# Editing an antibody Fv against a bacterial nucleotidyltransferase domain

An arginine on a β-strand, with an aspartate in a neighbouring loop and a patch of hydrophobic side chains nearby, marked the site addressed here. The target was a bacterial polymerase beta nucleotidyltransferase domain-containing protein, and the binder was an antibody Fv with a heavy chain (HC) and a light chain (LC). All structures and effects on binding came from computational prediction, with nothing measured in a laboratory.

Target sequence: MMTIDTASANDRFGLKPHTISAIQKVFARHPEIRQAVLYGSRAKGTYRPGSDIDLTLFGDALTYTRLDRIETEIDDLLLPYTVDLSLHAQIDNTDLLDHIQRVGQVFYQRDEFEAT

Starting design: VH: QVQLTESGPGLVAPSQSLSITCTVSGFSLTSYSDHWVRQPPGKGLEWLVVILSDGTTKYNSALKSRLSISKDNSKSQVFLKMNSLQTDDTAMYYCARLDLMGYWGQGTTLTVSS VL: DIELTQSPATLSVTPGDSVSLSCRASQSNIFQFHWYQQKSHESPRLLIKYVNQLESGIPSRFSGSGSGTDFTLSINSVETEDFGMYFCQQIYASARTFGGGTKLEIK

Computed backbone of the complex, before any changes:
């Protein structure tokens, strides 16, 4: 019995599991990314089918140059969504920071192996 | 291996300025952030500031007006400055890399006393 | 500003006892919550990251748990090398906040 439809009934963020996995696989290739946190309408459950995927990236080693590379890899997935990426440490807007704190949900967290 | 080593003046009079240097080895300041944390004698830890790999800085808001941080990537050095020292600034000052593995220096003691 | 309140301030135990240290955050939905150990005359040492992930080289007798505003560090069967200070930490917008600490001491 396929669980994709159950995930569709309980779809995380209104996204199919393969969409989530594809994005997570891009993040896994960039060790500077410690976490990615989803916010906005998909985190609140107020999204529409075409709503953006709003993600903010945590990692003290992240740079805008690295972000550009990550964005290119996300674009290459050819997803039917706009994926809005930001660097959390660079956000100055306190309302946005409060929103992320209030509704944000962990989308990706790097698994750190012992002494590897 | 990764090492961080703080050096500073030890004893400073009130109202003067602190300058301490963190010298790092085993990693590049263009790839990792550097933090400063202090600990008054017998007390807890207080985070002061970070300088990220790209030079972006974030400060403890309560201390921001007195602090500045900079670095020289080619010399592997991070510089902390604090103005208008008072006796309650007496503490152990640590530099640390908090991303991945949690590396800390041994710390350097600052005593603010007349 | 986010505050972290640790309790108790001091825990006196005999080696072999199991203990729990509490940290309460002033805001919920904390993504980056960590625990540090500091032994006498040493620099702090990361124990647990992201609430419940043991740092490399930390003994399995340490564990972390919690959600919302309430977080716990547990030590199953305290050993003599475990005595010292324990600090919780939260990260928000790159700023770090430490709790006031709990001293674990021999009874």
């Amino acid at each position: 019995m396929m669980t994709i439809d159950t995930a569709s009934a309980n779809d995380r963020f209104g996204l199919k599991p393969h969409t989530i996995s594809a994005i997570q696989k891009v993040f896994a290739r960039h060790p500077e990314i410690r976490q990615a946190v989803l916010y906005g309408s998909r985190a609140k459950g107020t999204y529409r089918p075409g709503s953006d995927i709003d993600l903010t990236l945590f990692g003290d080693a992240l740079t805008y140059t690295r972000l550009d590379r990550i964005e290119t890899e996300i674009d290459d997935l050819l997803l039917p969504y706009t994926v809005d990426l930001s660097l959390h440490a660079q956000i100055d807007n306190t309302d946005l920071l409060d929103h992320i704190q209030r509704v944000g949900q962990v989308f990706y967290q790097r698994d750190e192996f012992e002494a590897t | 291996q990764v090492q961080l080593t703080e050096s500073g003046p030890g004893l400073v009079a009130p109202s003067q300025s602190l300058s301490i240097t963190c010298t790092v080895s085993g990693f590049s300041l263009t790839s990792y952030s550097d933090h400063w944390v202090r600990q008054p004698p017998g007390k807890g830890l207080e985070w002061l500031v970070v300088i990220l790999s790209d030079g972006t800085t974030k400060y403890n808001s309560a201390l921001k007006s007195r602090l500045s941080i900079s670095k020289d990537n080619s010399k592997s050095q991070v510089f902390l400055k604090m103005n208008s020292l008072q006796t309650d600034d007496t503490a152990m000052y640590y530099c640390a890399r908090l991303d991945l593995m949690g590396y800390w220096g041994q710390g350097t003691t600052l005593t603010v006393s007349s | 500003d986010i505050e972290l309140t640790q309790s108790p301030a001091t825990l006196s135990v005999t080696p072999g006892d199991s203990v729990s240290l509490s940290c309460r955050a002033s805001q919920s939905n904390i993504f980056q919550f960590h625990w540090y150990q500091q032994k006498s005359h040493e620099s702090p040492r990361l124990l647990i990251k992201y609430v419940n992930q043991l740092e490399s080289g930390i003994p399995s007798r340490f564990s972390g748990s919690g959600s919302g505003t309430d977080f716990t560090l547990s030590i199953n069967s305290v050993e003599t090398e475990d005595f010292g200070m324990y600090f919780c930490q939260q990260i928000y917008a790159s700023a770090r906040t430490f709790g006031g600490g709990t001293k674990l001491e021999i009874k």

Numbering ran sequentially along each chain, without an antibody numbering scheme. Binder residues carry HC or LC, and all others belong to the target.

In the starting model, HC Asp99 formed a salt bridge with Arg34, and LC Arg96 formed one with Asp60. HC Ser33 and HC His35 also hydrogen-bonded to Asp60. LC Phe31 lay against Val37, Gly104 and Val106, while LC Tyr92 rested on the helix bearing Leu97 and Gln101. Each variant was a single edit to the running best, initially this design.

## LC Y50T

The LC Y50T variant's predicted affinity was far lower than that of the running best. In CDR-L2, LC Tyr50 had lain against the strand residues Gln35 and Gln109, and with threonine the binder could not be placed reliably. An aromatic ring offers a broad surface to glutamine side chains, which a short, branched residue probably could not reach. Tyrosine stayed.

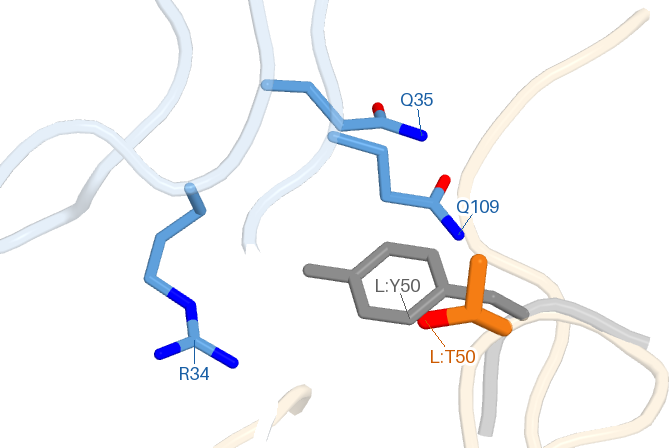
LC Y50T laid onto the earlier pose beside Arg34, Gln35 and Gln109, with the old side chain gray, the new one orange and target residues blue. Only one of the repeated predictions is pictured each time, with dashes for its possible hydrogen bonds; only those that persist from model to model count as bonds in the text.

## LC S94D

Upon LC S94D, the complex was predicted to form far less readily. LC Ser94, in CDR-L3, had only grazed Ala89, and the aspartate variant had no dependable binding position. Losing so slight a contact hardly explained the result, although a new negative charge in a loop that also engaged Asp60 may have been unwelcome. The edit was dropped.

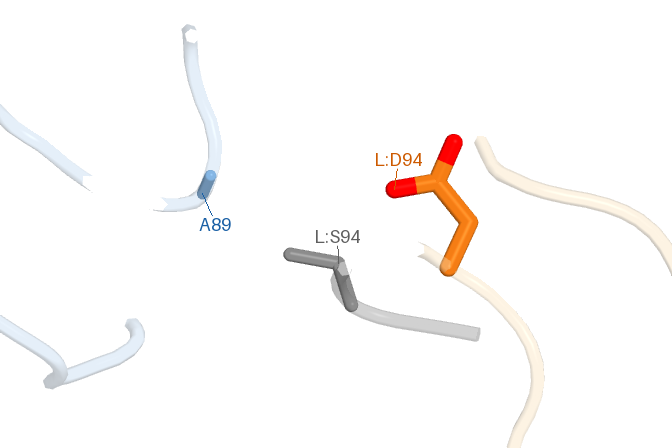
LC S94D shown with Ala89 of the target.

## LC Q32E

LC Q32E was a large predicted improvement on the running best. The CDR-L1 glutamine had hydrogen-bonded to Gln35 and leaned on Phe58. Glutamate kept the Phe58 contact and traded the hydrogen bond for a salt bridge with Arg34. Because the two side chains are almost the same shape, the added charge was the likely source of the gain.

Elsewhere, the LC Phe31 backbone gained a hydrogen bond to Gln35, LC Tyr92 met His88, and LC Ser94 bonded to Asp60. LC Asn29 lost its bond to the Arg102 backbone. This variant became the running best.

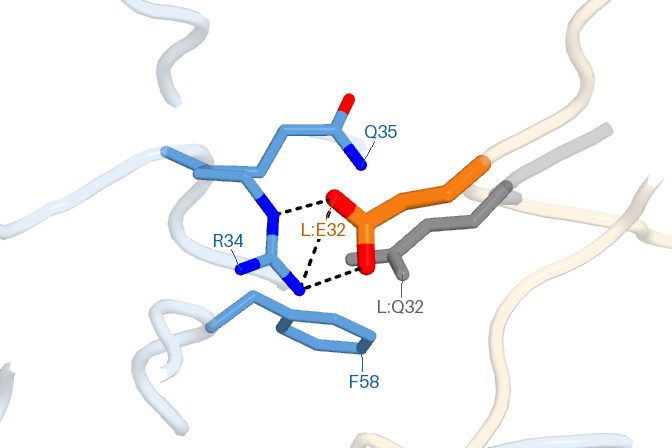
LC Q32E shown with Arg34, Gln35 and Phe58.

## HC Y32P

In predicted binding, the HC Y32P variant was improved. The CDR-H1 tyrosine had made no lasting contact, whereas proline sat against the loop residues Asp60 and Ala61. Its compact, rigid ring may have let the two loops approach more closely.

HC Ser53 gained hydrogen bonding to the Asp60 backbone, and LC Glu32 settled against Arg34, while HC His35 and LC Ser94 lost their bonds to Asp60. The edit was carried forward alongside LC Q32E.

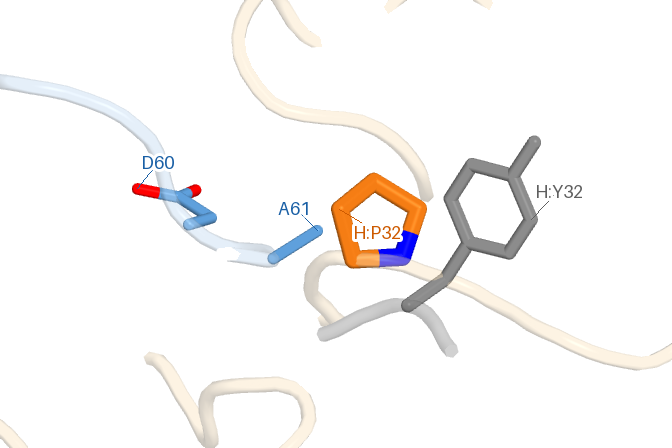
HC Y32P shown with Asp60 and Ala61.

## LC E32S

Compared with the running best, LC E32S had a much lower modelled affinity. LC Glu32 had touched Arg34, Gln35 and Phe58 and held its salt bridge to the arginine. With serine, the prediction settled on no trustworthy arrangement. Serine lacks both the charge and the length of glutamate, so either loss could have contributed. Glutamate was retained.

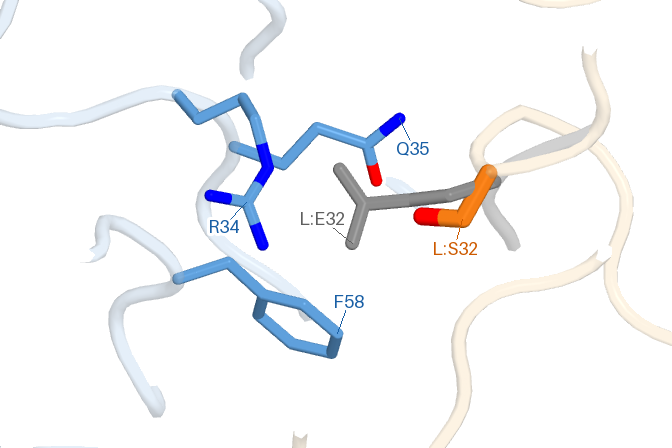
LC E32S laid onto the earlier pose, with Arg34, Gln35 and Phe58.

## HC D54K

With HC D54K, the modelled complex formed much less readily. HC Asp54, in CDR-H2, had been in only marginal contact with Leu62, Thr63 and Gln90. The variant bound in a different pose, in which the lysine found no consistent partner. Reversing the charge may have favoured another orientation, but the old contacts did not show why. The running best was unchanged.

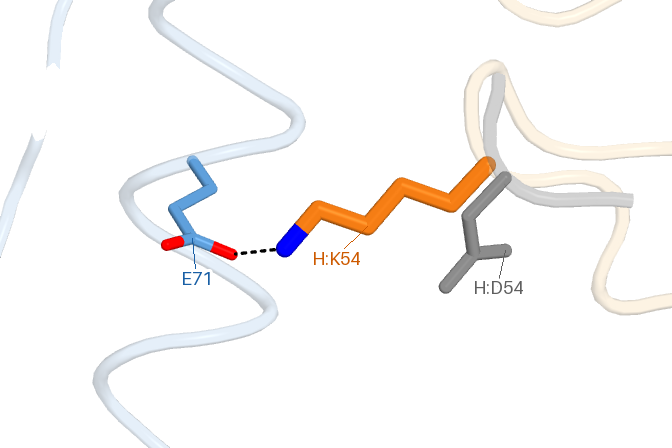
HC D54K near Glu71, with the old binder laid onto the new pose.

## HC D99R

HC D99R was a large predicted regression from the running best. In CDR-H3, HC Asp99 had lain against Arg34 and Asp60, forming a salt bridge with the former and a hydrogen bond to the backbone of the latter. It had also been close to the like charge of Asp60.

Arginine could in principle have relieved that repulsion, yet the variant yielded no credible docking. A bulky positive group facing Arg34, in place of the salt bridge, probably cost more than Asp60 could repay. Aspartate stayed.

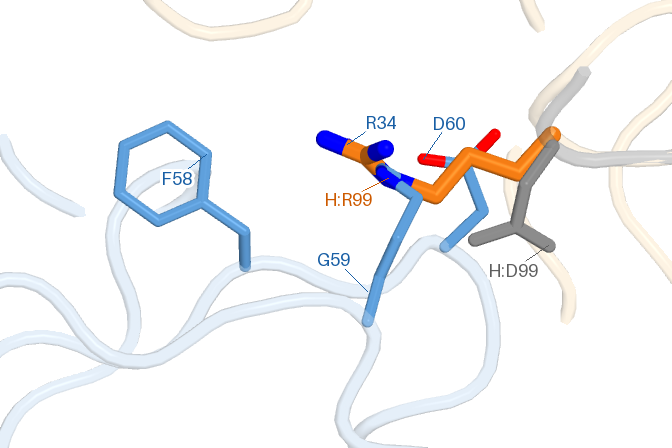
HC D99R laid onto the earlier pose, with Arg34, Phe58, Gly59 and Asp60.

## LC R96N

Computed binding was severely impaired in the LC R96N variant. LC Arg96, in CDR-L3, had paired with Asp60 despite lying near the positive Arg34. Asparagine kept no stable hold on the target, and the pose shifted. HC Asp99 gained a salt bridge with Arg110 and LC Ser94 bonded to Asp60, while HC Pro32 left Asp60 and Ala61.

As at HC Asp99, the salt bridge appeared to be worth the nearby like charge. The edit was not kept.

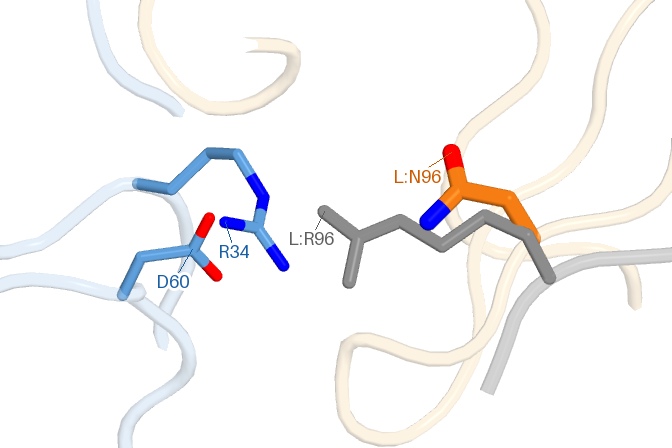
LC R96N shown with Arg34 and Asp60.

## LC I30G

The LC I30G variant's expected affinity was higher than that of the running best. The CDR-L1 isoleucine had no persistent contact and glycine merely brushed Gln101, so the benefit was probably indirect. Removing a branched side chain may have given the loop room or freedom to reseat.

The pose shifted, bringing HC Leu52 onto Ala61, HC Leu98 onto Glu112, and HC Asp99 into a salt bridge with Arg110. HC Pro32 lost Asp60 and Ala61, and HC Ser33 lost its bond to Asp60. The Arg110 bridge had also appeared with LC R96N, so it was no guarantee of a gain by itself. LC I30G joined the two earlier edits in the running best.

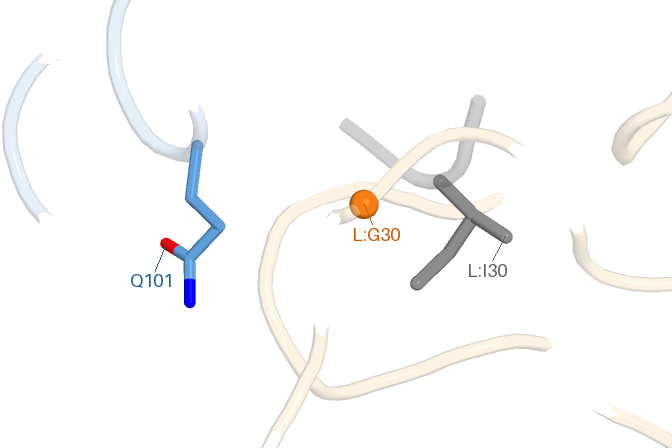
LC I30G shown with Gln101.

## LC G30M

Upon LC G30M, predicted complex formation became far less favourable. Where glycine had scarcely met Gln101, methionine lay against Phe58, His88, Ile100 and Gln101, and its backbone hydrogen-bonded to Gln35. HC Ser31 also gained contact with Pro31.

However, LC Asn29 lost Phe58, LC Phe31 lost Ile100, and LC Glu32 lost its hydrogen bond to Gln35. Methionine seemed to have gained its contacts by displacing its neighbours. Together with the isoleucine result, this suggested that the loop fitted best without bulk here, and glycine was kept.

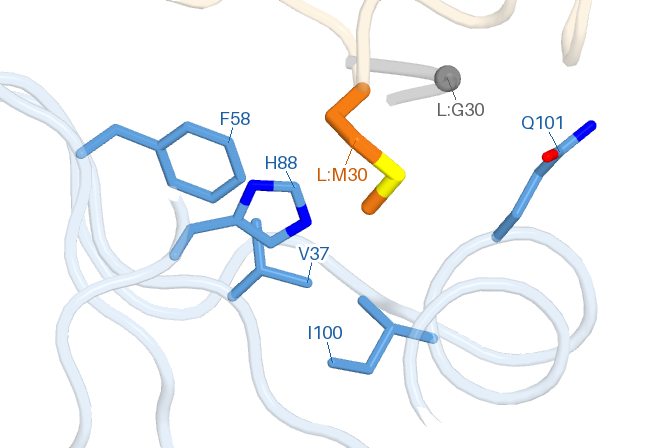
LC G30M shown with Val37, Phe58, His88, Ile100 and Gln101.

## HC Y103Q

Against the running best, HC Y103Q was predicted to be a major step back. HC Tyr103, at the end of CDR-H3, had only skimmed Glu114, yet glutamine left the binder's position uncertain. That contact did not account for the effect, and the ring may instead have supported the loop. Tyrosine stayed.

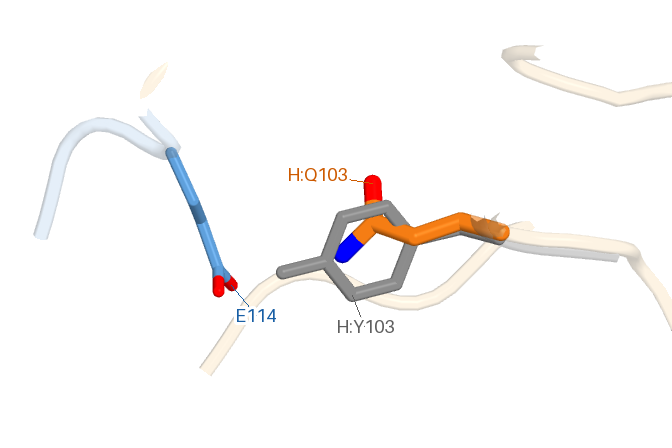
HC Y103Q laid onto the earlier pose, with Glu114.

## HC F27R

The HC F27R variant was greatly impaired in predicted binding. HC Phe27 had made only glancing contact with Ala115, and no reliable complex emerged with arginine. Phenylalanine at this point in CDR-H1 commonly tucks into the antibody and braces the loop, so the damage may have been internal. The edit was discarded.

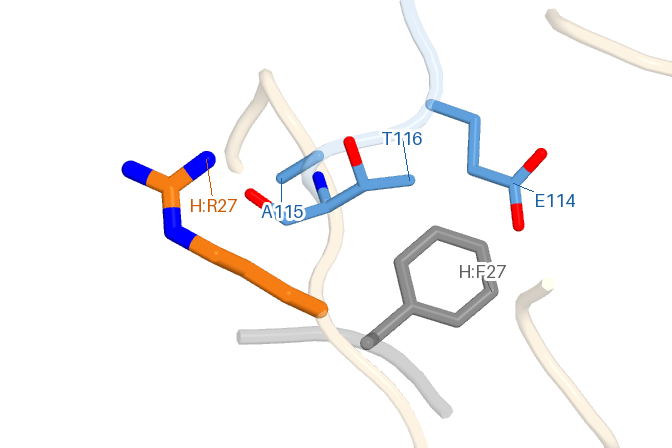
HC F27R laid onto the earlier pose, with Glu114, Ala115 and Thr116.

## LC Y92N

The computed affinity of LC Y92N fell far below that of the running best. LC Tyr92, in CDR-L3, had by then retained only a faint contact with Leu97, but the asparagine variant could not be docked with any certainty. The contacts left this unexplained, though a small polar residue may have been unable to support the surrounding loops as the ring did. Tyrosine was retained.

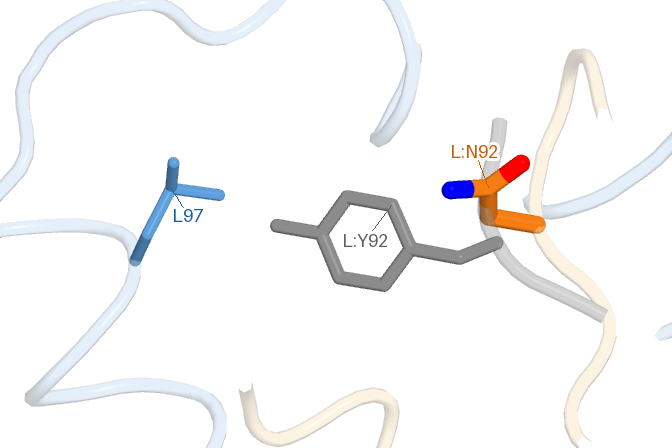
LC Y92N laid onto the earlier pose, with Leu97.

## LC E32N

After LC E32N, the complex was expected to form far less readily. Glutamate had rested on Arg34 and Phe58, with a salt bridge to the arginine and a hydrogen bond to Gln35. Asparagine gave no well-defined binding mode. Glutamine, serine and asparagine had each fared much worse than glutamate, which pointed to a need for negative charge and perhaps for reach as well. Glutamate stayed.

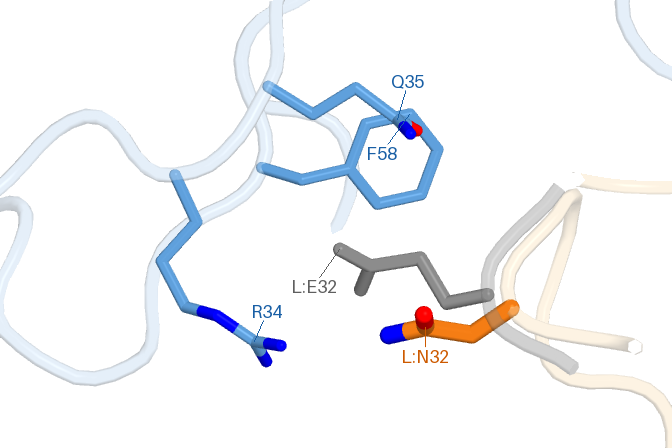
LC E32N shown with Arg34, Gln35 and Phe58.

## LC Q53L

LC Q53L was a steep regression from the running best in predicted binding. The CDR-L2 glutamine had hydrogen-bonded to Gln109, which leucine hardly reached. Leucine is similar in size but has no side-chain donor or acceptor, so the lost bond was a plausible cause. The edit was not adopted.

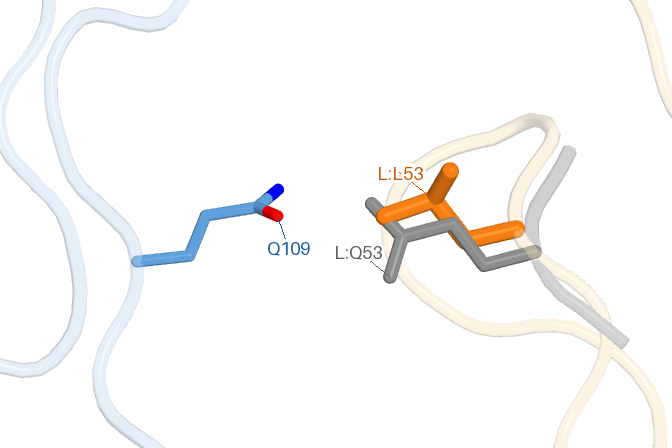
LC Q53L shown with Gln109.

## The resulting design

The best design overall carried LC Q32E, HC Y32P and LC I30G. It was predicted to bind far better than the starting design, with a confidently modelled interface.

Final design: VH: QVQLTESGPGLVAPSQSLSITCTVSGFSLTSPSDHWVRQPPGKGLEWLVVILSDGTTKYNSALKSRLSISKDNSKSQVFLKMNSLQTDDTAMYYCARLDLMGYWGQGTTLTVSS VL: DIELTQSPATLSVTPGDSVSLSCRASQSNGFEFHWYQQKSHESPRLLIKYVNQLESGIPSRFSGSGSGTDFTLSINSVETEDFGMYFCQQIYASARTFGGGTKLEIK

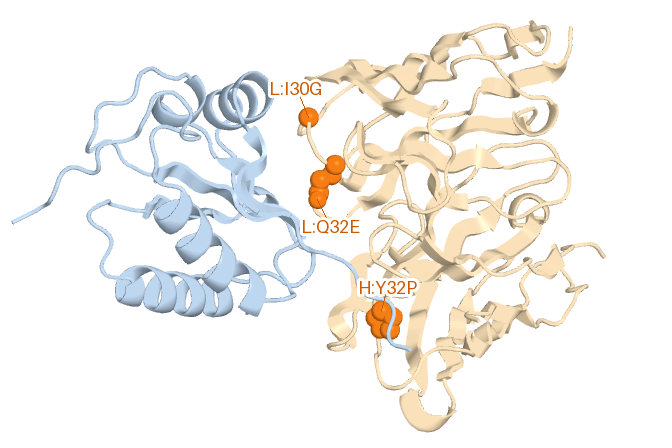
The whole final complex, with the target pale blue, the binder pale orange and the side chains that differ from the start as orange spheres.

## What this target wanted from a binder

Above all, the predictions favoured matching the charges of Arg34 and Asp60. Arg34 took acidic partners at LC Glu32 and HC Asp99, the latter also reaching Arg110. Asp60 took a long basic side chain at LC Arg96 and a small hydroxyl at LC Ser94.

Around this centre, the models preferred an aromatic ring at LC Tyr50 over Gln35 and Gln109, and a hydrogen-bonding amide at LC Gln53 for Gln109. LC Phe31 covered Val37, Ile100, Gly104 and Val106, HC Leu52 lay on Asp60 and Ala61, and HC Leu98 met Glu112, although none of these binder residues was varied. Glycine was favoured at LC position 30. Proline helped at HC position 32 when introduced, but its contacts did not survive the later shift in pose.

The predictions argued against neutralising or reversing the paired charges, adding bulk at LC position 30, or placing aspartate at LC position 94 or lysine at HC position 54. They also disfavoured polar replacements for HC Phe27, HC Tyr103 and LC Tyr92, aromatic residues that mattered far more than their light contact with the target suggested.